# Substitutions in a nanobody against an oomycete glutaredoxin domain-containing protein

The target was a glutaredoxin domain-containing protein from Oomycota.

Target sequence: MECVILISSTVSIAEQKHQIQQTLQILDGNRIMYRTVDCADEGNKDARDVYFERSGIRANYPQVFLVPGGDQYSAKYIGSFAEIQQLNEMSDVPKEILEANNIPTLESVFVGVPRKS

Starting nanobody, numbered sequentially: QVQLVETGGGLVQPGGSLRLSCTASGFTFSSKIMTWYRQAPGKQRELVAVILLRTGTGNYTDSVRGRFTISRDNTKNMVYLQMNSLKPEDTAVYYCNVYKSESWGQGTQVTVSS

A model of the two together, with the target as the first chain:
Amino acid sequence: MECVILISSTVSIAEQKHQIQQTLQILDGNRIMYRTVDCADEGNKDARDVYFERSGIRANYPQVFLVPGGDQYSAKYIGSFAEIQQLNEMSDVPKEILEANNIPTLESVFVGVPRKS
Amino acid sequence: QVQLVETGGGLVQPGGSLRLSCTASGFTFSSKIMTWYRQAPGKQRELVAVILLRTGTGNYTDSVRGRFTISRDNTKNMVYLQMNSLKPEDTAVYYCNVYKSESWGQGTQVTVSS
């Protein structure tokens, strides 16, 4: 399972720029391995178009995906900054509540994704 | 001592909406984790939603995700549960609670029936 994040190096909207940075910081802080796809790079046009189809969202960043076995056509859209922040904050809820009630957290959603050592 | 008062229940048709309120006292509100539970007749109490009061961040069990929204107002010491697209299966007494508290309120009855 691979984590792939759509970003844009040319986004001029300050809110999206901050949300990209904060999303990457959350994933880095949880030692989640990920790969970025810069959608401003013309070399990524074909890949970004597949991911946009998978999320139903165009040109709004960040977009976080889980990609099984490197197959982008099977990519599952997880969310943007708001969703990643929500999942991260759920780790402050006691595990006895989370696990007994199947409440998703960053840990449980990204369980199949390699961690940095 | 923790005191919890639930309000806002009632009778509603399927597809309808209700907003539950929970007034909480007897603890430092903004540092706690609060929950909504429900209990239908003859069933065990089950979690519906959880919220971190410090940030307002919440989450839900699968049965209500997308239909219910938990929120809070730290200035009023209140937690809310907005319930949309109600189904007969949502019929229960609803309780708010503070994590690790043994105190429960009376609950508020929600009945979804045509």
């Amino acid at each position: 399972m691979e984590c792939v994040i759509l970003i844009s190096s040319t986004v001029s909207i300050a809110e999206q720029k901050h949300q990209i940075q904060q999303t990457l910081q959350i994933l880095d802080g949880n030692r989640i391995m990920y790969r970025t796809v810069d959608c401003a790079d013309e070399g990524n046009k074909d890949a970004r178009d597949v991911y946009f189809e998978r999320s139903g969202i165009r040109a709004n960043y960040p977009q976080v995906f889980l990609v099984p076995g490197g197959d982008q056509y099977s990519a599952k859209y997880i969310g943007s900054f708001a969703e990643i922040q929500q999942l991260n904050e759920m780790s402050d809820v006691p595990k006895e509540i989370l696990e007994a009630n199947n409440i998703p957290t960053l840990e449980s959603v990204f369980v199949g994704v390699p961690r940095k050592s | 001592q923790v005191q919890l008062v639930e309000t806002g229940g009632g009778l509603v048709q399927p597809g309808g909406s209700l907003r539950l309120s929970c007034t909480a006292s007897g603890f430092t509100f903004s540092s706690k984790i609060m929950t909504w539970y429900r209990q239908a007749p003859g069933k065990q109490r089950e979690l519906v939603a959880v919220i971190l009061l410090r940030t307002g961040t919440g989450n839900y069990t699968d049965s209500v995700r997308g239909r219910f929204t938990i929120s809070r107002d730290n200035t009023k010491n209140m937690v809310y549960l907005q319930m949309n697209s109600l189904k007969p299966e949502d019929t229960a007494v609803y309780y708010c609670n503070v994590y690790k508290s043994e105190s429960w309120g009376q609950g508020t009855q929600v009945t979804v029936s045509s």

All structures and binding outcomes here were computed, not measured.

1. Once L52->T + Y99->P was made, the nanobody was predicted to grip the target far more loosely than the starting design. L52 in CDR2 had rested against target E89, M90, D92 and V93. Y99 in CDR3 had touched target P94 and I97 and hydrogen-bonded to E96. Shrinking both probably removed useful nonpolar surface, though the variant had no reliable placement to inspect.

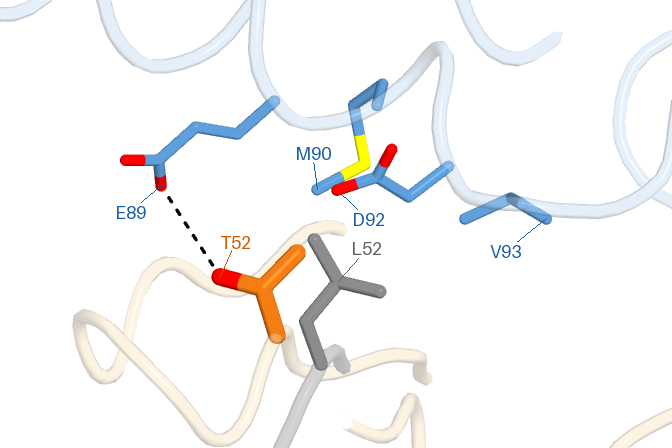
L52->T beside target E89, M90, D92 and V93, with the old side chain gray, the new one orange and target residues blue. Throughout, dashed lines are the polar contacts of just the one model drawn; the discussion ignores those that don't recur across predictions.

2. In the calculations, I33->Y + L52->A appeared to boost binding, and the pair became the running best. In CDR1, I33 had reached only target P94, whereas tyrosine spanned V93, P94 and I97, a nonpolar patch suited to an aromatic ring. A52 kept only target M90, while binder K32 picked up target D92. The ring's wider coverage may have outweighed the loss of leucine, but neither substitution was tested alone.

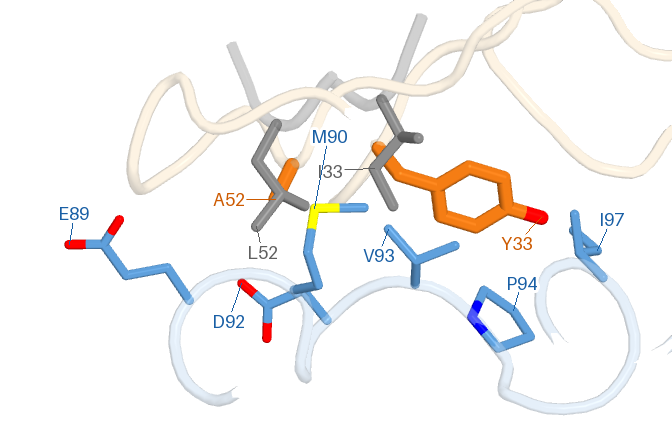
I33->Y + L52->A with target E89, M90, V93, P94 and I97.

3. The R54->A + S101->D variant's predicted grip was far looser than before. Binder R54 had formed a salt bridge with target D92, while S101 in CDR3 had no consistent partner. No dependable complex emerged, but removing a positive charge and adding a negative one plausibly worked against this acidic site.

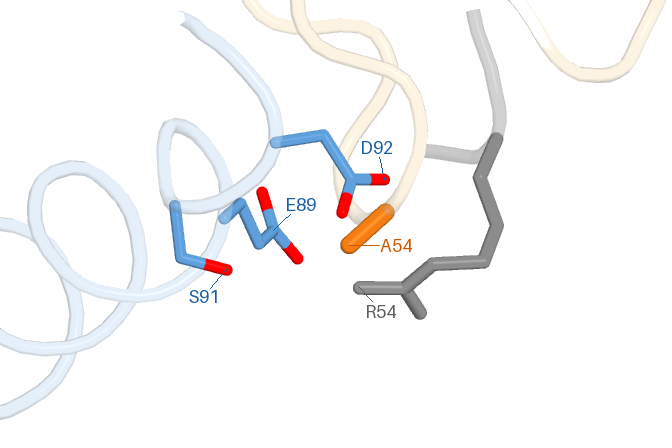
R54->A overlaid on the earlier pose, near target E89, S91 and D92.

4. In the model, T55->S + T57->K rendered the binder far less sticky toward the target. Both threonines had hydrogen-bonded to target E89, T55 to its backbone, and T57 also touched target M90. The variant found no clear seat, suggesting that adding positive charge near an acid was not enough.

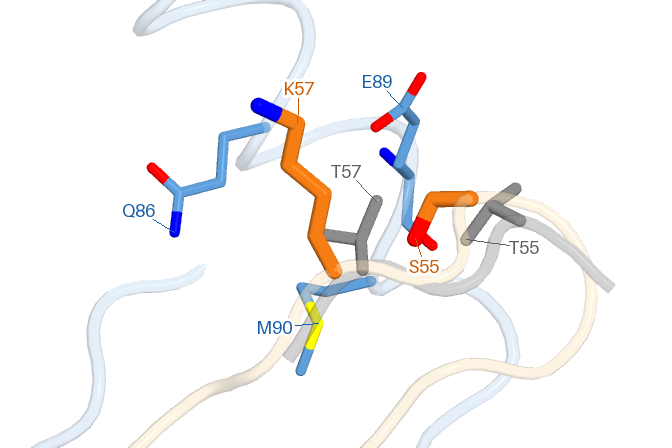
T55->S + T57->K overlaid on the earlier pose, near target Q86, E89 and M90.

5. Predicted affinity for K32->H + Y33->R was severely compromised. Binder K32 had leaned on target D92, and Y33 had covered target V93, P94 and I97. The new arrangement was uncertain, but arginine would put a charge on that nonpolar patch, while histidine would largely remove one beside the aspartate.

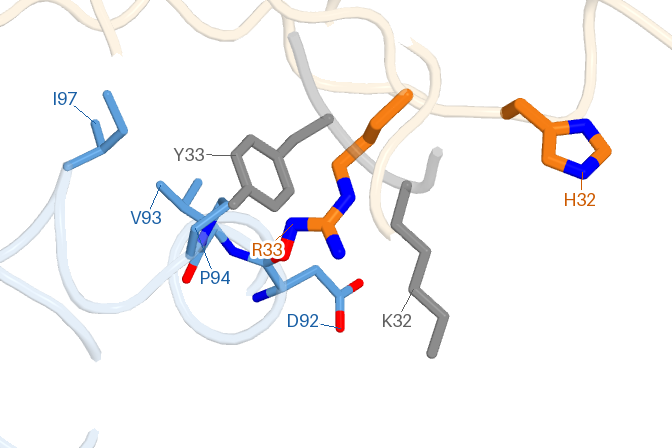
K32->H + Y33->R with target D92, V93, P94 and I97.

6. So here was the deal with K32->Q + Y33->F: it was predicted to bind far worse, with no trustworthy pose. Glutamine removed the charge next to target D92. Phenylalanine kept a ring for target V93, P94 and I97 but lacked tyrosine's hydroxyl. Either loss could have mattered.

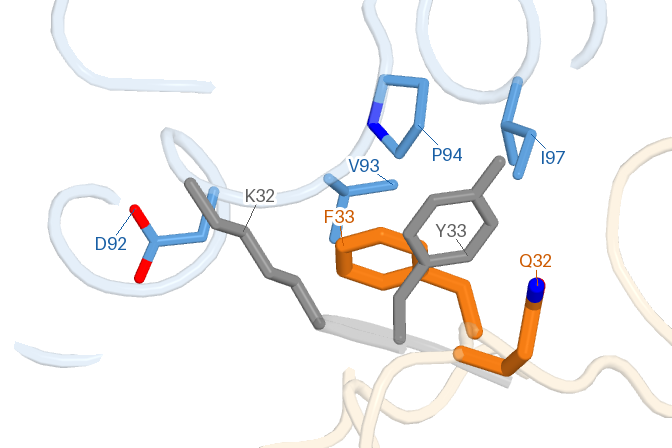
K32->Q + Y33->F with target D92, V93, P94 and I97.

7. With Y33->F + T55->I in place, the binder was expected to hold on far more loosely than the running best. Isoleucine could not offer the hydroxyl that T55 had carried beside target E89, and no convincing complex formed. Phenylalanine had now featured in two large drops, hinting that binder Y33's hydroxyl mattered, although its packing contacts did not explain why.

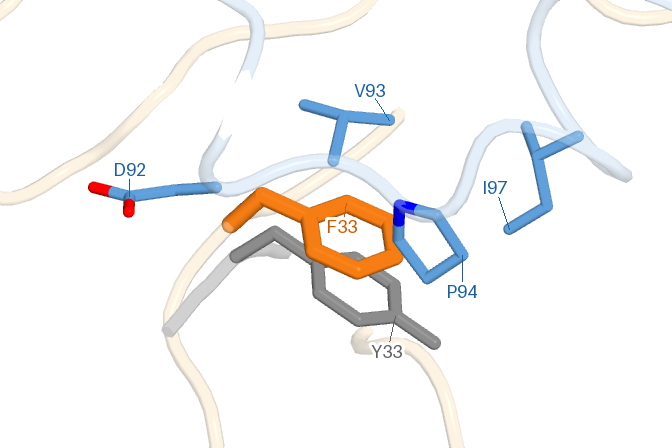
Y33->F beside target D92, V93, P94 and I97.

8. As computed, R54->L + T57->I appeared to compromise binding badly. Two nonpolar side chains replaced R54's salt bridge to target D92 and T57's hydrogen bond to target E89. The binder's placement became uncertain, perhaps because both acids lost a polar partner at once.

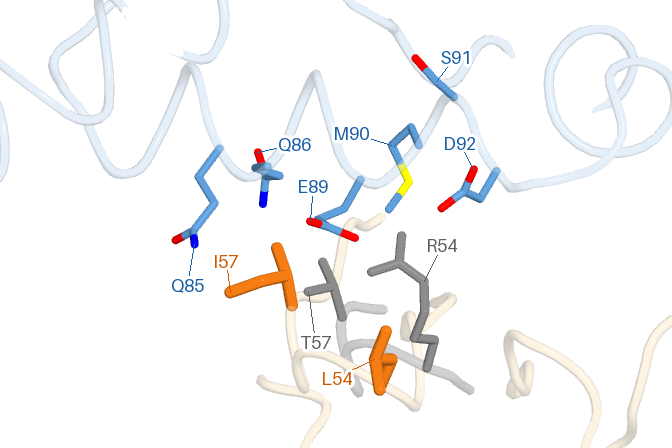
R54->L + T57->I with target Q85, Q86, E89, M90 and D92.

9. The A52->G + R54->E variant's modelled grip was much looser than the running best's, and its position was unresolved. Glycine removed the methyl group beside target M90 and may have loosened CDR2. Glutamate put a negative charge where R54 had paired with target D92, making repulsion a likely contributor.

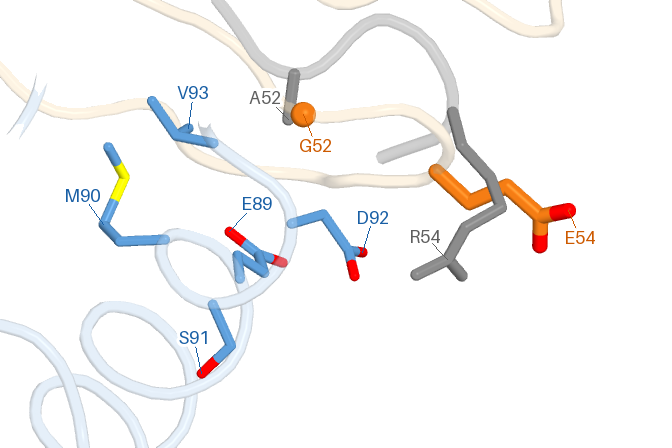
A52->G + R54->E with target E89, M90, D92 and V93.

10. In this step, T55->H + Y99->K made the modelled binder stickier, and both were carried forward. H55 still lay against target E89 but gave up the backbone hydrogen bond, while binder N59 gained contact with target M90. Binder Y99 no longer had a lasting contact by this stage, and K99 made none either. The contacts did not clearly explain the gain, though lysine's charge may have suited the acidic site from a distance.

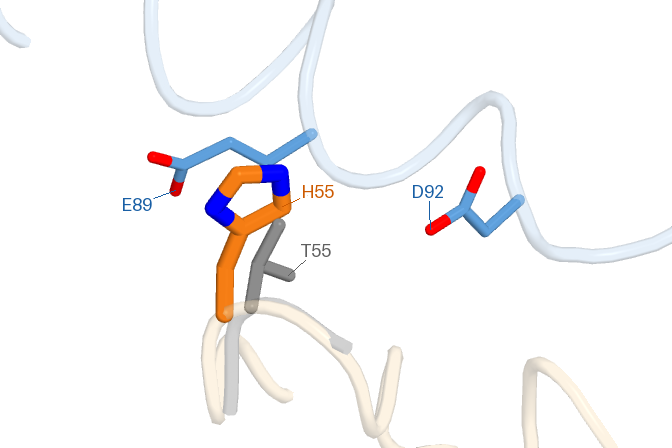
T55->H beside target E89 and D92.

11. Computed affinity for R54->K + H55->R fell steeply. In the running best, R54 only grazed target D92, and H55 sat against target E89. Both replacements were positively charged, yet no credible pose resulted, suggesting that side-chain shape mattered here as well as charge.

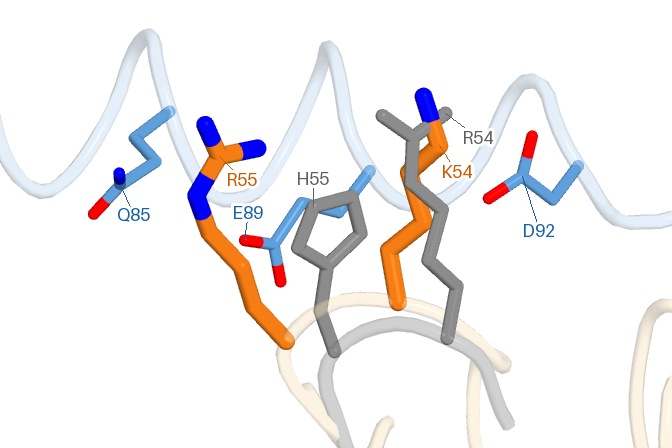
R54->K + H55->R with target Q85, E89 and D92.

12. The story with A52->I + T57->A was that it bound far worse in the prediction. A52 had touched target M90, while T57 had met target Q86, E89 and M90 and hydrogen-bonded to E89. A branched isoleucine may have crowded one spot while alanine left the other underfilled, but the structure was too uncertain to tell.

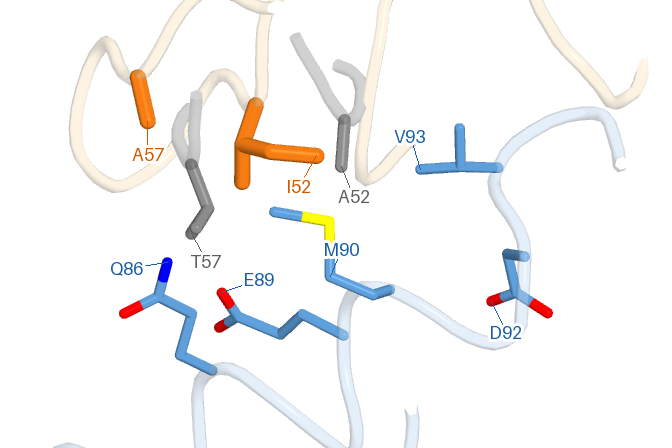
A52->I + T57->A with target Q86, E89, M90, D92 and V93.

13. Once H55->K + T57->I was made, the binder was predicted to grip more tightly, and it became the running best. K55 stayed against target E89, now with a complementary charge. I57 gave up the hydrogen bond to target E89 and the contact with M90, lying instead along Q85, Q86 and E89, whose side-chain carbons can accommodate a nonpolar neighbor. Binder A52 also gained target E89, and binder N59 gained target Q86. Since T57->I was present in step 8 too, that earlier drop more likely reflected R54->L or the different surrounding residues.

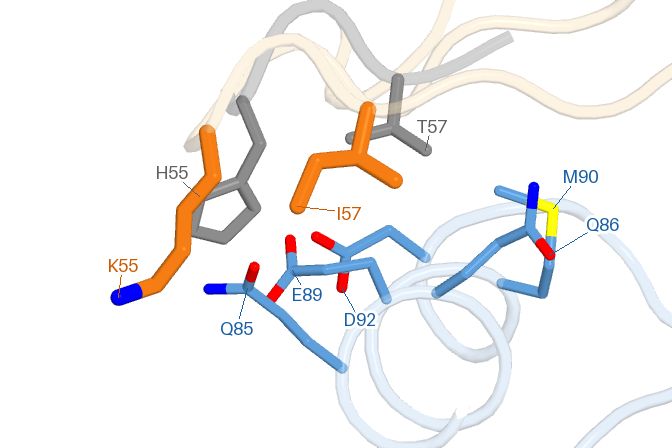
H55->K + T57->I with target Q85, Q86, E89, M90 and D92.

14. According to the model, I57->V + G58->I appeared to weaken binding sharply, leaving no settled pose. Valine shortened the side chain lying along target Q85, Q86 and E89. Binder G58 had made a backbone hydrogen bond to target Q86, and a bulky replacement may have disturbed the geometry that glycine allowed.

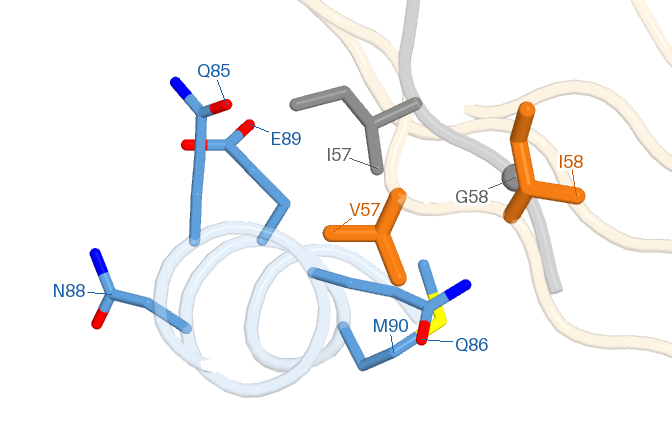
I57->V + G58->I overlaid on the earlier pose, near target Q85, Q86 and E89.

15. The K32->Q + Y33->H variant's expected hold was far looser than before, and it could not be placed reliably. Glutamine again removed the charge beside target D92, while histidine offered target V93, P94 and I97 a smaller, more polar ring. As in step 6, the two effects could not be separated.

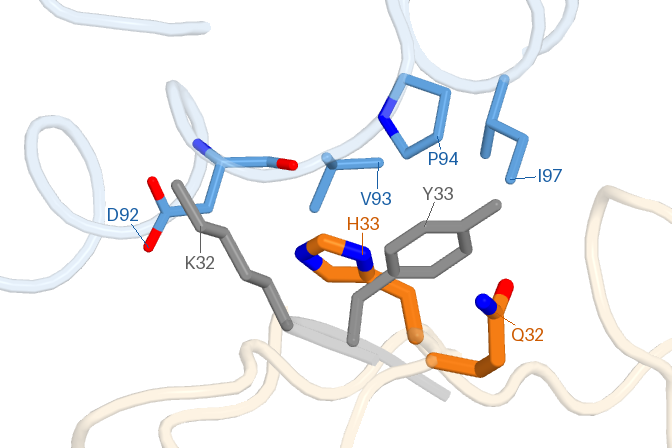
K32->Q + Y33->H with target D92, V93, P94 and I97.

16. Here, A52->V + N59->Q left the modelled binder less sticky. V52 kept target E89 and added D92. Q59 kept target M90 and I103 and turned its contact with Q86 into a hydrogen bond. These contacts did not explain the decline, though pressing a nonpolar valine against an aspartate may have carried a cost.

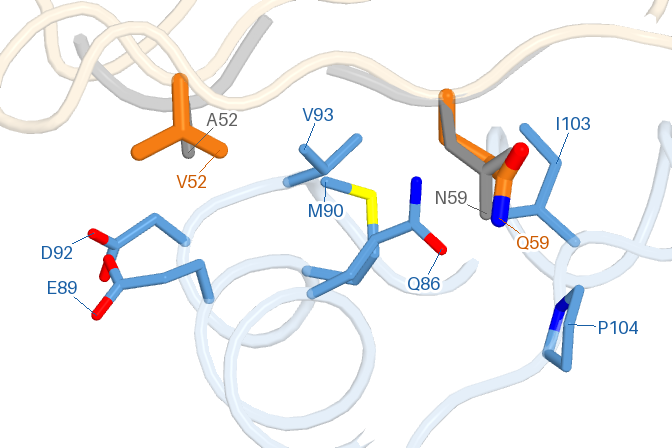
A52->V + N59->Q with target Q86, E89, M90, D92 and I103.

17. Predicted affinity for V50->N + K55->D was heavily compromised. Binder V50 had made a nonpolar contact with target V93, and K55 had lain against target E89. No well-defined complex remained, plausibly because asparagine brought a polar group to the valine and aspartate set one acid against another.

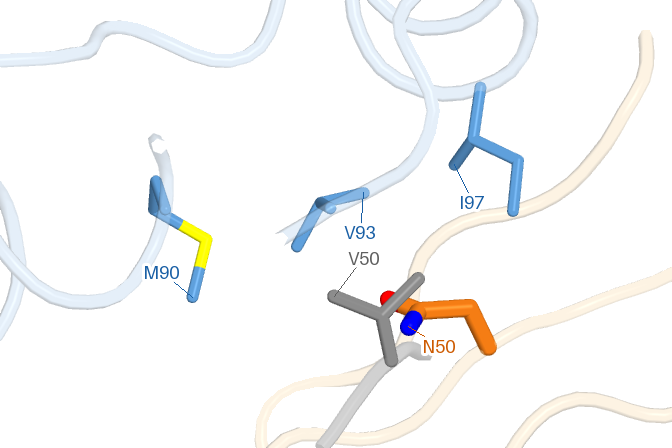
V50->N beside target M90, V93 and I97.

The best design overall came from step 13 and was predicted to bind far better than the starting nanobody. Relative to the start, it carried I33->Y + L52->A + T55->K + T57->I + Y99->K.

Final sequence: QVQLVETGGGLVQPGGSLRLSCTASGFTFSSKYMTWYRQAPGKQRELVAVIALRKGIGNYTDSVRGRFTISRDNTKNMVYLQMNSLKPEDTAVYYCNVKKSESWGQGTQVTVSS

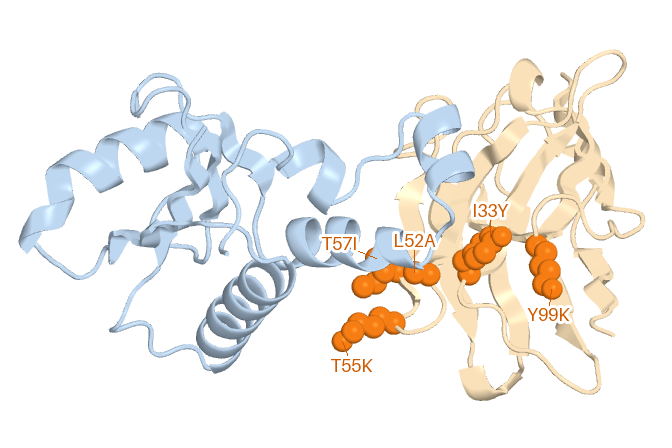
The final complex, with the target pale blue, the binder pale orange and side chains that differ from the start as orange spheres.

The predictions favored a binder that gripped mainly through CDR1 and CDR2. The target's nonpolar patch at V93, P94 and I97 was best served by tyrosine at binder position 33, with V50 and framework L47 alongside. Target acids E89 and D92 suited positive neighbors: binder K32 lay against D92, K55 lay against E89, and R54 ended up in a salt bridge with E89. Along the target helix from Q85 to M90, the favored binder combined a small alanine at 52, isoleucine at 57, glycine at 58 with its backbone hydrogen bond, and asparagine at 59.

The predictions argued against adding acids at binder positions 54 or 55, making 50 polar, adding bulk at 52 or 58, or replacing K32, Y33 or R54, even with similar residues. Because substitutions always came in pairs, each of these preferences remained an inference.